The target is a DUF6950 domain-containing protein from Brevundimonas, and the sequence used here may represent one domain of it.

Target sequence: MTAIPAPALTRDGVALMAYLESRMGWAFGYGPEPLTQDCARFVGGGVKAARGVNPLDAFSSQWTTRRGARRVLAAHGGMARAVGEVMRPIPPTMAARGDVGLTADSTLVLVEGEMVVGLHPERGQVRLPRTAMTSAWSL

The binder is a 66-residue, three-helix minibinder, starting from: DELEEYLEKSHEAINKIFLDYFGEADEEENNEELKEIIRERYLKAREEHGYSKEVFESFMQMYFSI

Predicted complex (target, then binder):
């Protein structure tokens, strides 16, 4: 094998479900407080649970406030461009558990299978049918 | 192709409006005032250059949903 890292080959569904259960009680927030998560950190943690690595950490680690998140994302050209720098685009119909998607209303989601899961600031984990995605990416 | 280039130019120019403003704005709590300022700047750029409304609305939705 050469210098280009191989994509993760596993899609660990048991680990993904355990991850989602472990995060149900977490607070919404952009800061470093314990047991706190925002949308990008939530989804990225799910990719790590299923696939072994969190590619979104490359940009999500750079903020600790909502204003900081807006600035970091704008520097990358928006959420879709930021994700596309660290994951490869795939058709949404080809997405599988541990992949990432974006809905028409710009909600970042983690693919579980037939459903995708996003993080709502007040309601926590919310599930949508996978057909809600207009863009998707994989490792 | 010509459509891809148009959308890319729109993406770059419109995103720069947001980038510049998030770098200068101190008021994170008054989203509605910030939205109005950004819309005004976009409408001026749209009149001069024709940048895509669809790209603009997508950025509005994205940045103000987080």
């Amino acid at each position: 094998m050469t210098a280009i890292p191989a994509p993760a080959l596993t899609r660990d569904g048991v680990a993904l479900m355990a991850y989602l259960e472990s995060r149900m009680g977490w607070a919404f927030g952009y800061g470093p407080e314990p047991l706190t998560q925002d949308c990008a950190r939530f989804v990225g943690g799910g990719v790590k649970a299923a696939r072994g690595v969190n590619p979104l950490d490359a940009f999500s680690s750079q903020w600790t406030t909502r204003r900081g998140a807006r600035r970091v994302l704008a520097a990358h050209g928006g959420m879709a461009r930021a994700v596309g720098e660290v994951m490869r685009p795939i058709p949404p119909t080809m997405a599988a558990r541990g992949d990432v998607g974006l809905t028409a209303d710009s909600t970042l989601v983690l693919v579980e299978g037939e459903m995708v899961v996003g993080l709502h600031p007040e309601r926590g984990q919310v599930r949508l049918p996978r057909t809600a995605m207009t863009s998707a990416w994989s490792l | 192709d010509e459509l891809e280039e148009y959308l890319e130019k729109s993406h770059e120019a419109i995103n720069k409006i947001f980038l510049d403003y998030f770098g200068e704005a101190d008021e994170e709590e008054n989203n509605e005032e910030l939205k109005e300022i950004i819309r005004e700047r976009y409408l001026k750029a749209r009149e001069e250059h024709g940048y895509s409304k669809e790209v603009f609305e997508s950025f509005m939705q994205m940045y103000f949903s987080i």

The site centres on an arginine-rich target helix running through Arg67, Arg70 and Ala74. It continues over a loop at Gly77 and Gly78 to Met79 and Arg81, with Asp105 and Ser106 alongside. The binder meets it mainly with its first and third helices and the loop after the first. All structures and outcomes described here are computed rather than measured, with each design judged at its predicted interface.

## Mutant 1: position 22

With p.Phe22Leu, predicted affinity falls sharply from that of the starting design, the current lead. Binder Phe22, in the first helix, rests against target Arg70, whereas the mutant cannot be placed reliably on the target. Leucine is also hydrophobic, but it may lack the broad, flat face that suits an arginine side chain.

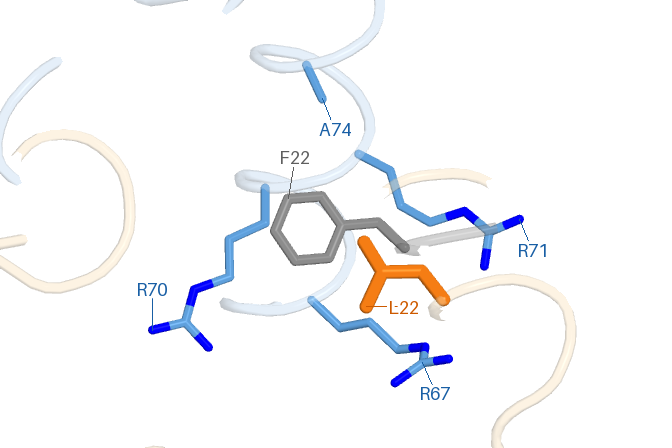
The p.Phe22Leu replacement, with the old side chain in gray, the new in orange, and target Arg67, Arg70, Arg71 and Ala74 in blue. Each close-up shows one of several predicted models, with close polar atoms joined by dashes; the text follows the consensus of the predictions, so the two can differ.

## Mutant 2: position 61

The replacement p.Gln61Asn leaves predicted affinity essentially unchanged and is not carried forward. In the third helix, binder Gln61 lies against target Asp105 and hydrogen-bonds to its backbone. The shorter asparagine only grazes Asp105 and Ser106. Meanwhile, binder Ser58 gains a backbone hydrogen bond to target Ser106, and binder Ile66 meets target Ala69, which may offset the loss.

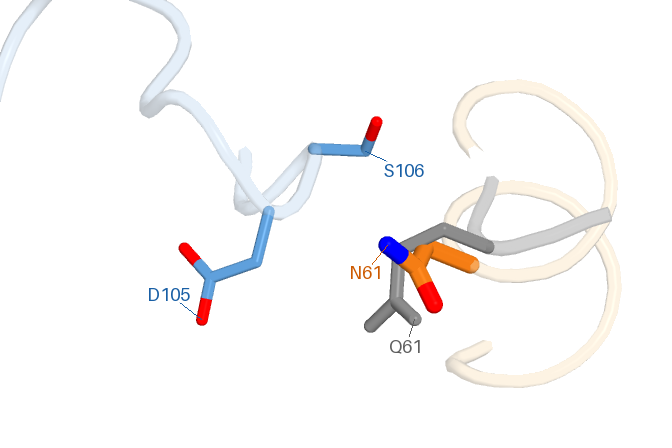
The p.Gln61Asn replacement beside target Asp105 and Ser106.

## Mutant 3: position 11

The p.His11Glu mutant is far less likely to bind, by the model. Binder His11, in the first helix, hydrogen-bonds to the backbone of target Gly77 and sits against Gly77 and Arg81. With glutamate, no dependable complex emerges. An acid might seem suited to Arg81, but it cannot donate a hydrogen bond to a backbone carbonyl, as histidine plausibly does here.

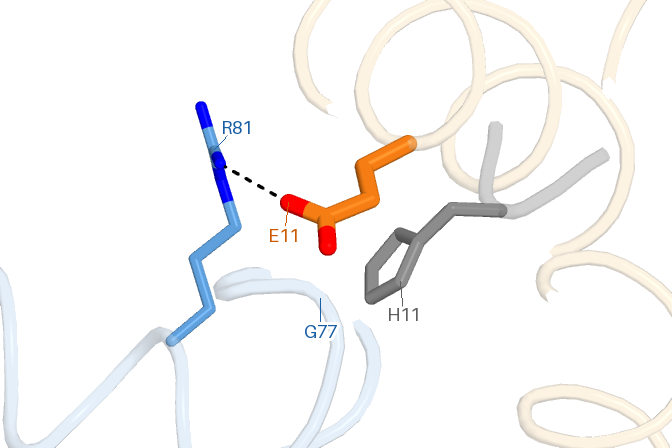
The p.His11Glu replacement with target Gly77 and Arg81.

## Mutant 4: positions 8 and 22

The modelled interaction gets much weaker with p.Glu8Asp + p.Phe22Gln, and the binder's placement becomes uncertain. Binder Glu8 forms a salt bridge with target Arg81, which the shorter aspartate may struggle to reach. Glutamine removes the ring that meets target Arg70. That could suffice, given the leucine result, but the two effects are not separated.

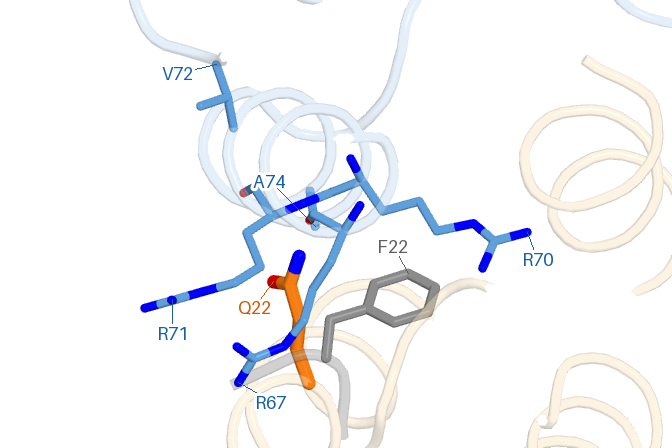
The p.Phe22Gln replacement laid onto the earlier design's pose, with target Arg67, Arg70, Arg71, Val72 and Ala74.

## Mutant 5: positions 25 and 61

Predicted affinity falls steeply for p.Ala25Leu + p.Gln61Asp, and no binding arrangement is well supported. In the current lead, the backbone of binder Ala25 hydrogen-bonds to target Arg67, and a bulkier leucine could disturb this loop. Aspartate at 61 resembles the tolerated asparagine in size, but its charge could repel target Asp105. Either replacement may be responsible.

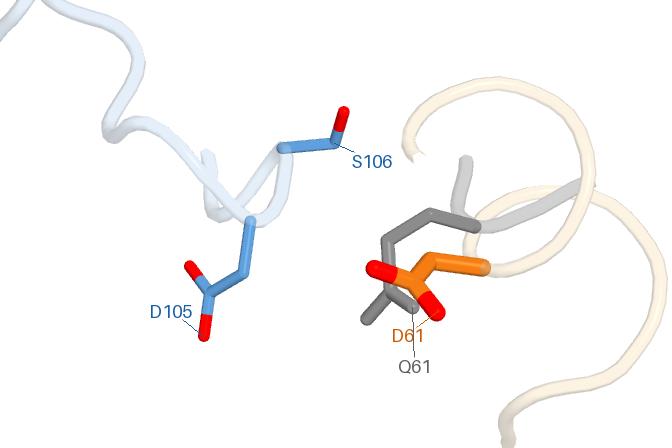
The p.Gln61Asp replacement near target Asp105 and Ser106.

## Mutant 6: positions 19 and 63

Combining p.Leu19Tyr + p.Tyr63Phe makes binding much less likely, by the model, and leaves the interface unresolved. Binder Leu19 covers target Ala74 and Ala75, where tyrosine may be too large. Binder Tyr63 lies across target Arg70, Leu73 and Ala74 and hydrogen-bonds to the Ala74 backbone, using a hydroxyl that phenylalanine lacks. The cost cannot be divided between them.

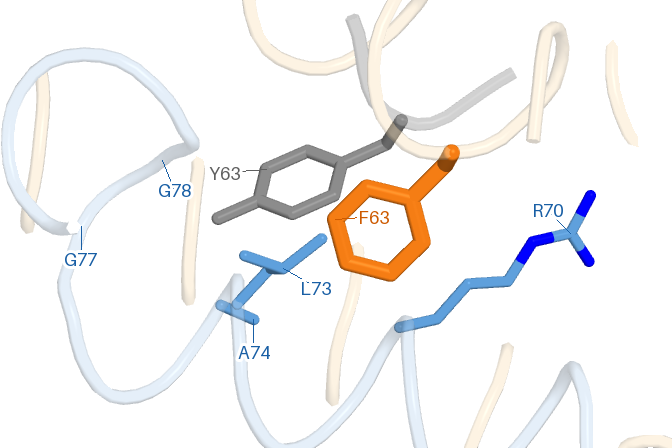
The p.Tyr63Phe replacement among target Arg70, Leu73, Ala74, Gly77 and Gly78.

## Mutant 7: position 63

With p.Tyr63Ala alone, the modelled interaction gets far weaker, and the binder finds no convincing position. Alanine suits a helix and could in principle keep the backbone hydrogen bond to target Arg70. The loss therefore points to the tyrosine side chain, with its ring against the target helix and its bond to Ala74.

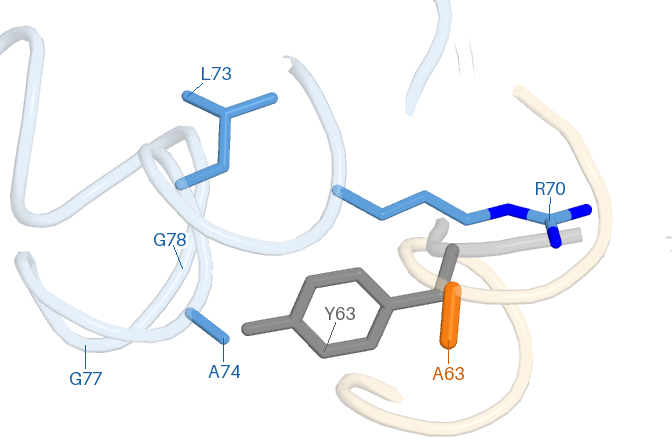
The p.Tyr63Ala replacement with target Arg70, Leu73, Ala74, Gly77 and Gly78.

## Mutant 8: position 59

A large fall in predicted affinity follows p.Phe59Leu. Binder Phe59, in the third helix, covers target Gly77, while the mutant's contacts cannot be assigned. Glycine leaves its backbone exposed, and a flat ring probably fits that surface better than a branched side chain. The ring may also support the binder's own fold.

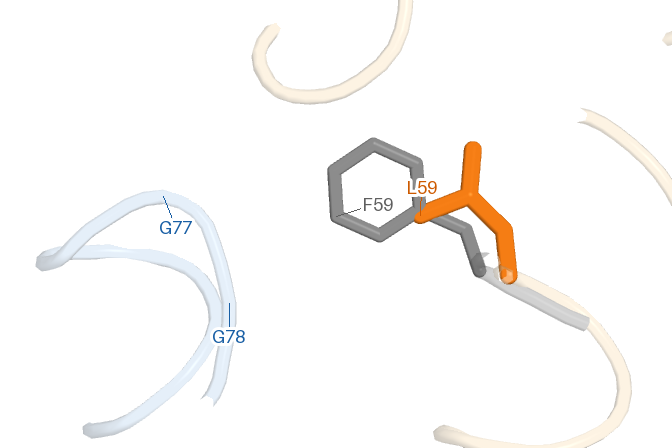
The p.Phe59Leu replacement laid onto the earlier design's pose, beside target Gly77 and Gly78.

## Mutant 9: position 62

By the model, p.Met62Ile is far less likely to bind, and it yields no trustworthy complex. Binder Met62 nestles against target Gly78, Met79 and Ser106. Methionine is long and flexible, whereas isoleucine branches next to the backbone and probably cannot reach the same space. The starting design remains the current lead.

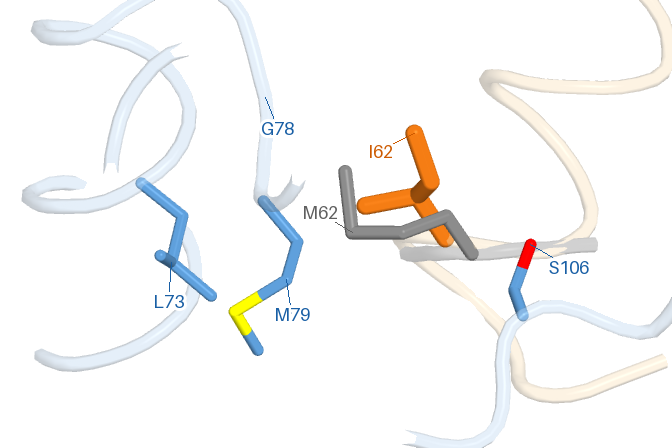
The p.Met62Ile replacement laid onto the earlier design's pose, with target Leu73, Gly78, Met79 and Ser106.

## Mutant 10: position 23

With p.Gly23Asn, predicted affinity rises sharply. Binder Gly23, near the end of the first helix, only brushes target Arg67 and Arg71. Asparagine forms a hydrogen bond to Arg71, and its amide oxygen is a natural acceptor for arginine. This bond plausibly explains the gain, though an effect on the adjoining loop is also possible. The mutant becomes the current lead.

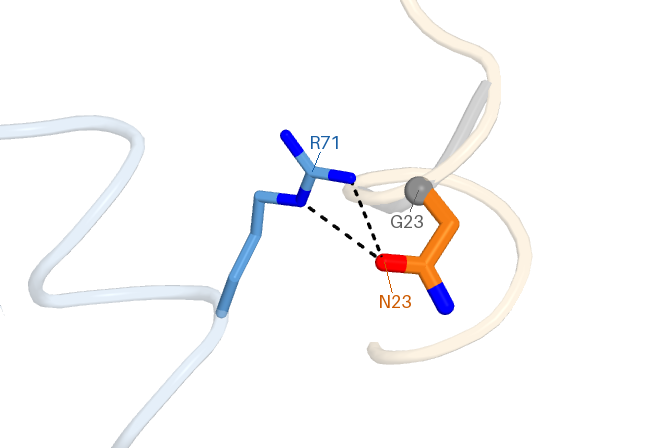
The p.Gly23Asn replacement beside target Arg71.

## Mutant 11: position 29

Adding p.Glu29Leu to the current lead makes the modelled interaction much weaker and its geometry unreliable. Binder Glu29 is a loop residue with no persistent target contact, so the contacts do not explain this result. Its negative charge may help near an arginine-rich surface, or leucine may alter the loop.

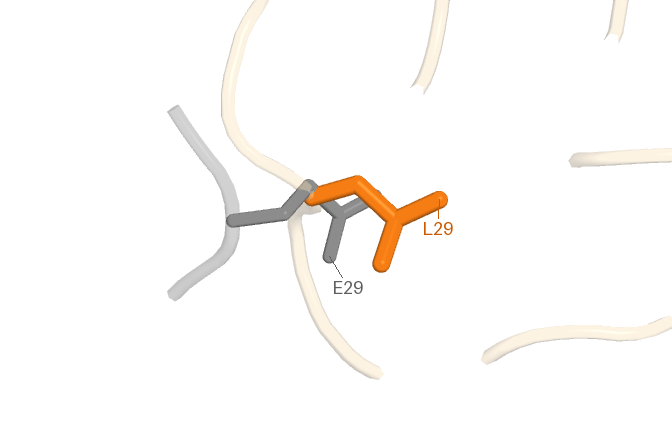
The p.Glu29Leu replacement, with no target residue close enough to be drawn.

## Mutant 12: position 26

Predicted affinity falls a long way with p.Asp26Pro, and the binder has no well-defined position. Binder Asp26, in the same loop, makes only glancing contact with target Arg67. Proline removes a negative charge and restricts the backbone, either of which might unsettle the loop in this sequence context.

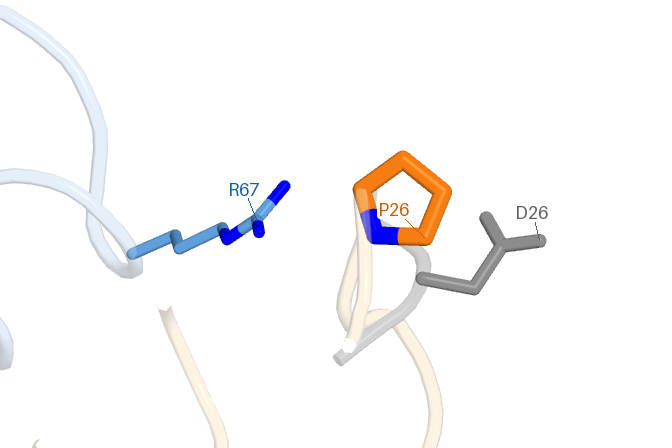
The p.Asp26Pro replacement laid onto the earlier design's pose, near target Arg67.

## Mutant 13: position 66

The p.Ile66Phe mutant is less likely to bind, by the model. Ile66, the binder's last residue, leans on target Arg70, while phenylalanine contacts target Cys39 instead. Elsewhere, binder Leu19 loses target Ala75, and binder Gln61 loses its hydrogen bond to target Asp105. Accommodating the larger ring may shift the binder enough to loosen these contacts.

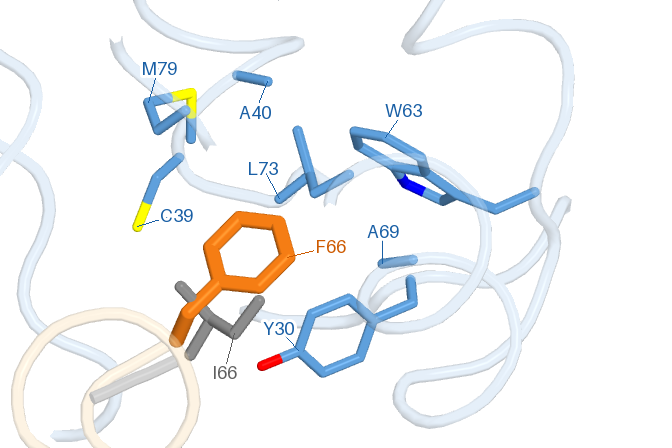
The p.Ile66Phe replacement with target Tyr30, Cys39, Ala40, Trp63, Ala69, Leu73 and Met79.

## Mutant 14: positions 26 and 29

For p.Asp26Pro + p.Glu29Leu, the modelled interaction gets far weaker, as it does with each replacement separately. No credible complex is predicted. Neither original residue engages the target closely, so the cause may lie in the loop's shape or its reduced negative charge.

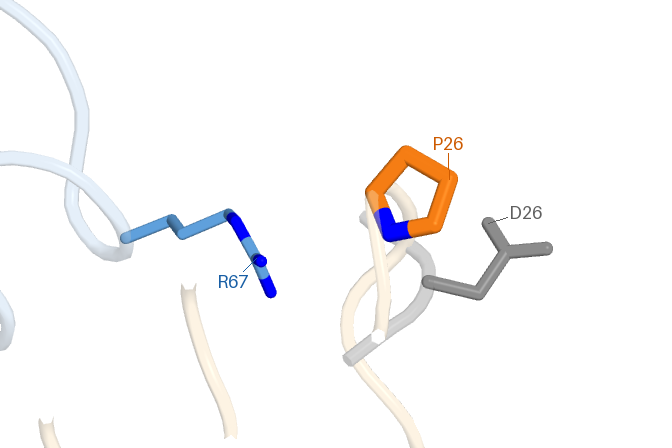
The p.Asp26Pro replacement with target Arg67.

## Mutant 15: positions 21 and 26

For p.Tyr21Val + p.Asp26Pro, the modelled interaction gets stronger, and both replacements join Asn23 in the current lead. Binder Tyr21, in the first helix, has no lasting target contact, and valine only skims target Arg67. Pro26, however, now makes a backbone hydrogen bond to Arg67, which Asp26 scarcely reaches. Binder Phe22 and Leu34 also settle against Arg67, and binder Glu27 gains a salt bridge with target Arg71.

Since proline alone is strongly unfavorable in the same background, its effect depends on position 21. The smaller valine may give the loop room to rearrange. Valine is not tested alone, so whether it needs the proline is unknown.

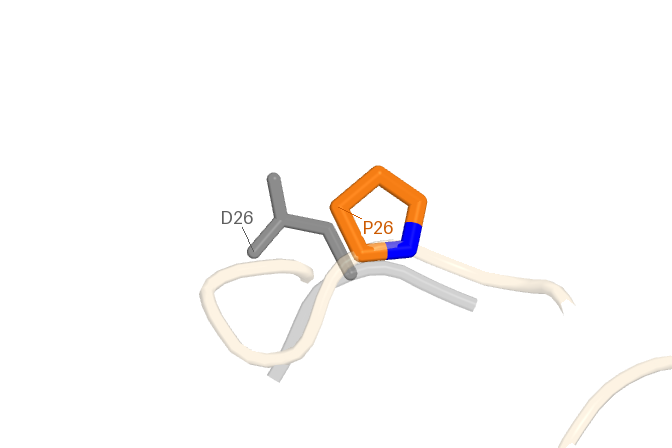
The p.Asp26Pro replacement, with no target residue near enough to be drawn.

## Mutant 16: positions 27 and 63

Binding becomes far less likely, by the model, with p.Glu27Gly + p.Tyr63Leu, and the mutant cannot be positioned with confidence. Glycine removes the binder side chain that lies along target Arg67 and pairs with Arg71, and it may loosen the loop. Leucine replaces the ring that covers target Leu73 and Ala74. Either loss could account for the result.

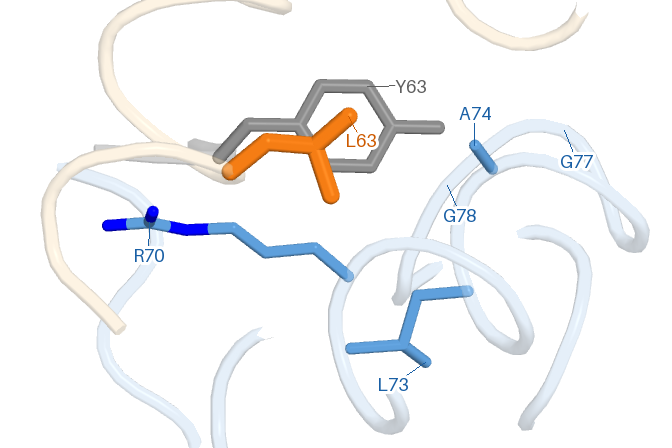
The p.Tyr63Leu replacement among target Arg70, Leu73, Ala74, Gly77 and Gly78.

## Mutant 17: positions 63 and 66

Predicted affinity falls with p.Tyr63Phe + p.Ile66Val, so neither is kept. Binder Phe63 preserves the backbone hydrogen bond to target Arg70 and the contacts with Leu73 and Ala74, and it also rests on Arg70. Binder Ile66 touches target Tyr30 and makes backbone hydrogen bonds to Arg66 and Arg70, all of which valine exchanges for contact with target Pro121. This suggests a displaced terminus, although the missing hydroxyl at 63 may contribute.

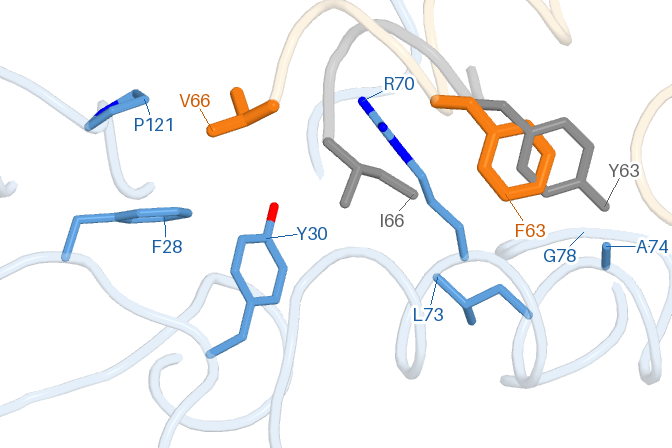
The p.Tyr63Phe + p.Ile66Val replacements with target Phe28, Tyr30, Arg70, Leu73, Ala74, Gly78 and Pro121.

## What the predictions favor

The best design of the series is mutant 15, which carries p.Tyr21Val + p.Gly23Asn + p.Asp26Pro. Its interface is confidently predicted, and by the model it is far more likely to bind than the starting design.

Final sequence: DELEEYLEKSHEAINKIFLDVFNEAPEEENNEELKEIIRERYLKAREEHGYSKEVFESFMQMYFSI

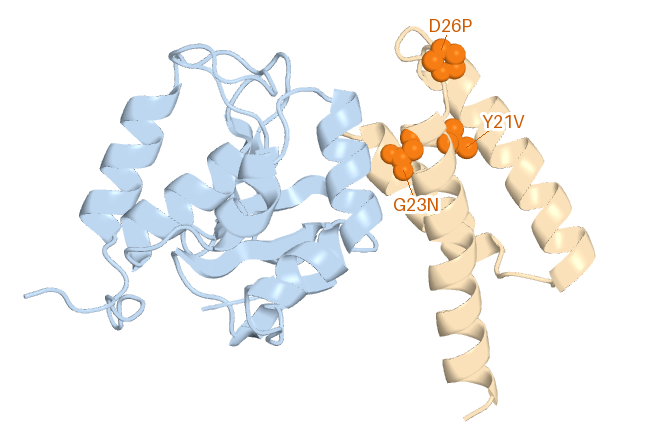
The whole final complex, with the target in pale blue, the binder in pale orange and the side chains that differ from the start as orange spheres.

The predictions favor aromatic side chains against the target helix, with binder Phe22 on Arg67 and Arg70 and binder Tyr63 on Leu73 and Ala74. Around the target's glycine loop they favor histidine at 11, flexible methionine at 62 and phenylalanine at 59, although the last is not among the final contacts. Isoleucine is preferred at the terminus. Binder Glu8 and Leu19 supply a salt bridge and a hydrophobic contact, but neither is tested alone.

Facing target Arg67 and Arg71, the predictions favor hydrogen-bond acceptors and an acidic loop, with Asn23, Glu27 and Glu29 retained and Pro26 accompanied by Val21. The Asn23 hydrogen bond is absent from the final interface, where Glu27 and the Phe22 backbone engage Arg71.

The modelled results argue against leucine at 22, 29 or 59, alanine at 63, isoleucine at 62, glutamate at 11 and phenylalanine at 66. Position 61 accepts either neutral amide, while an acid there, next to target Asp105, remains suspect.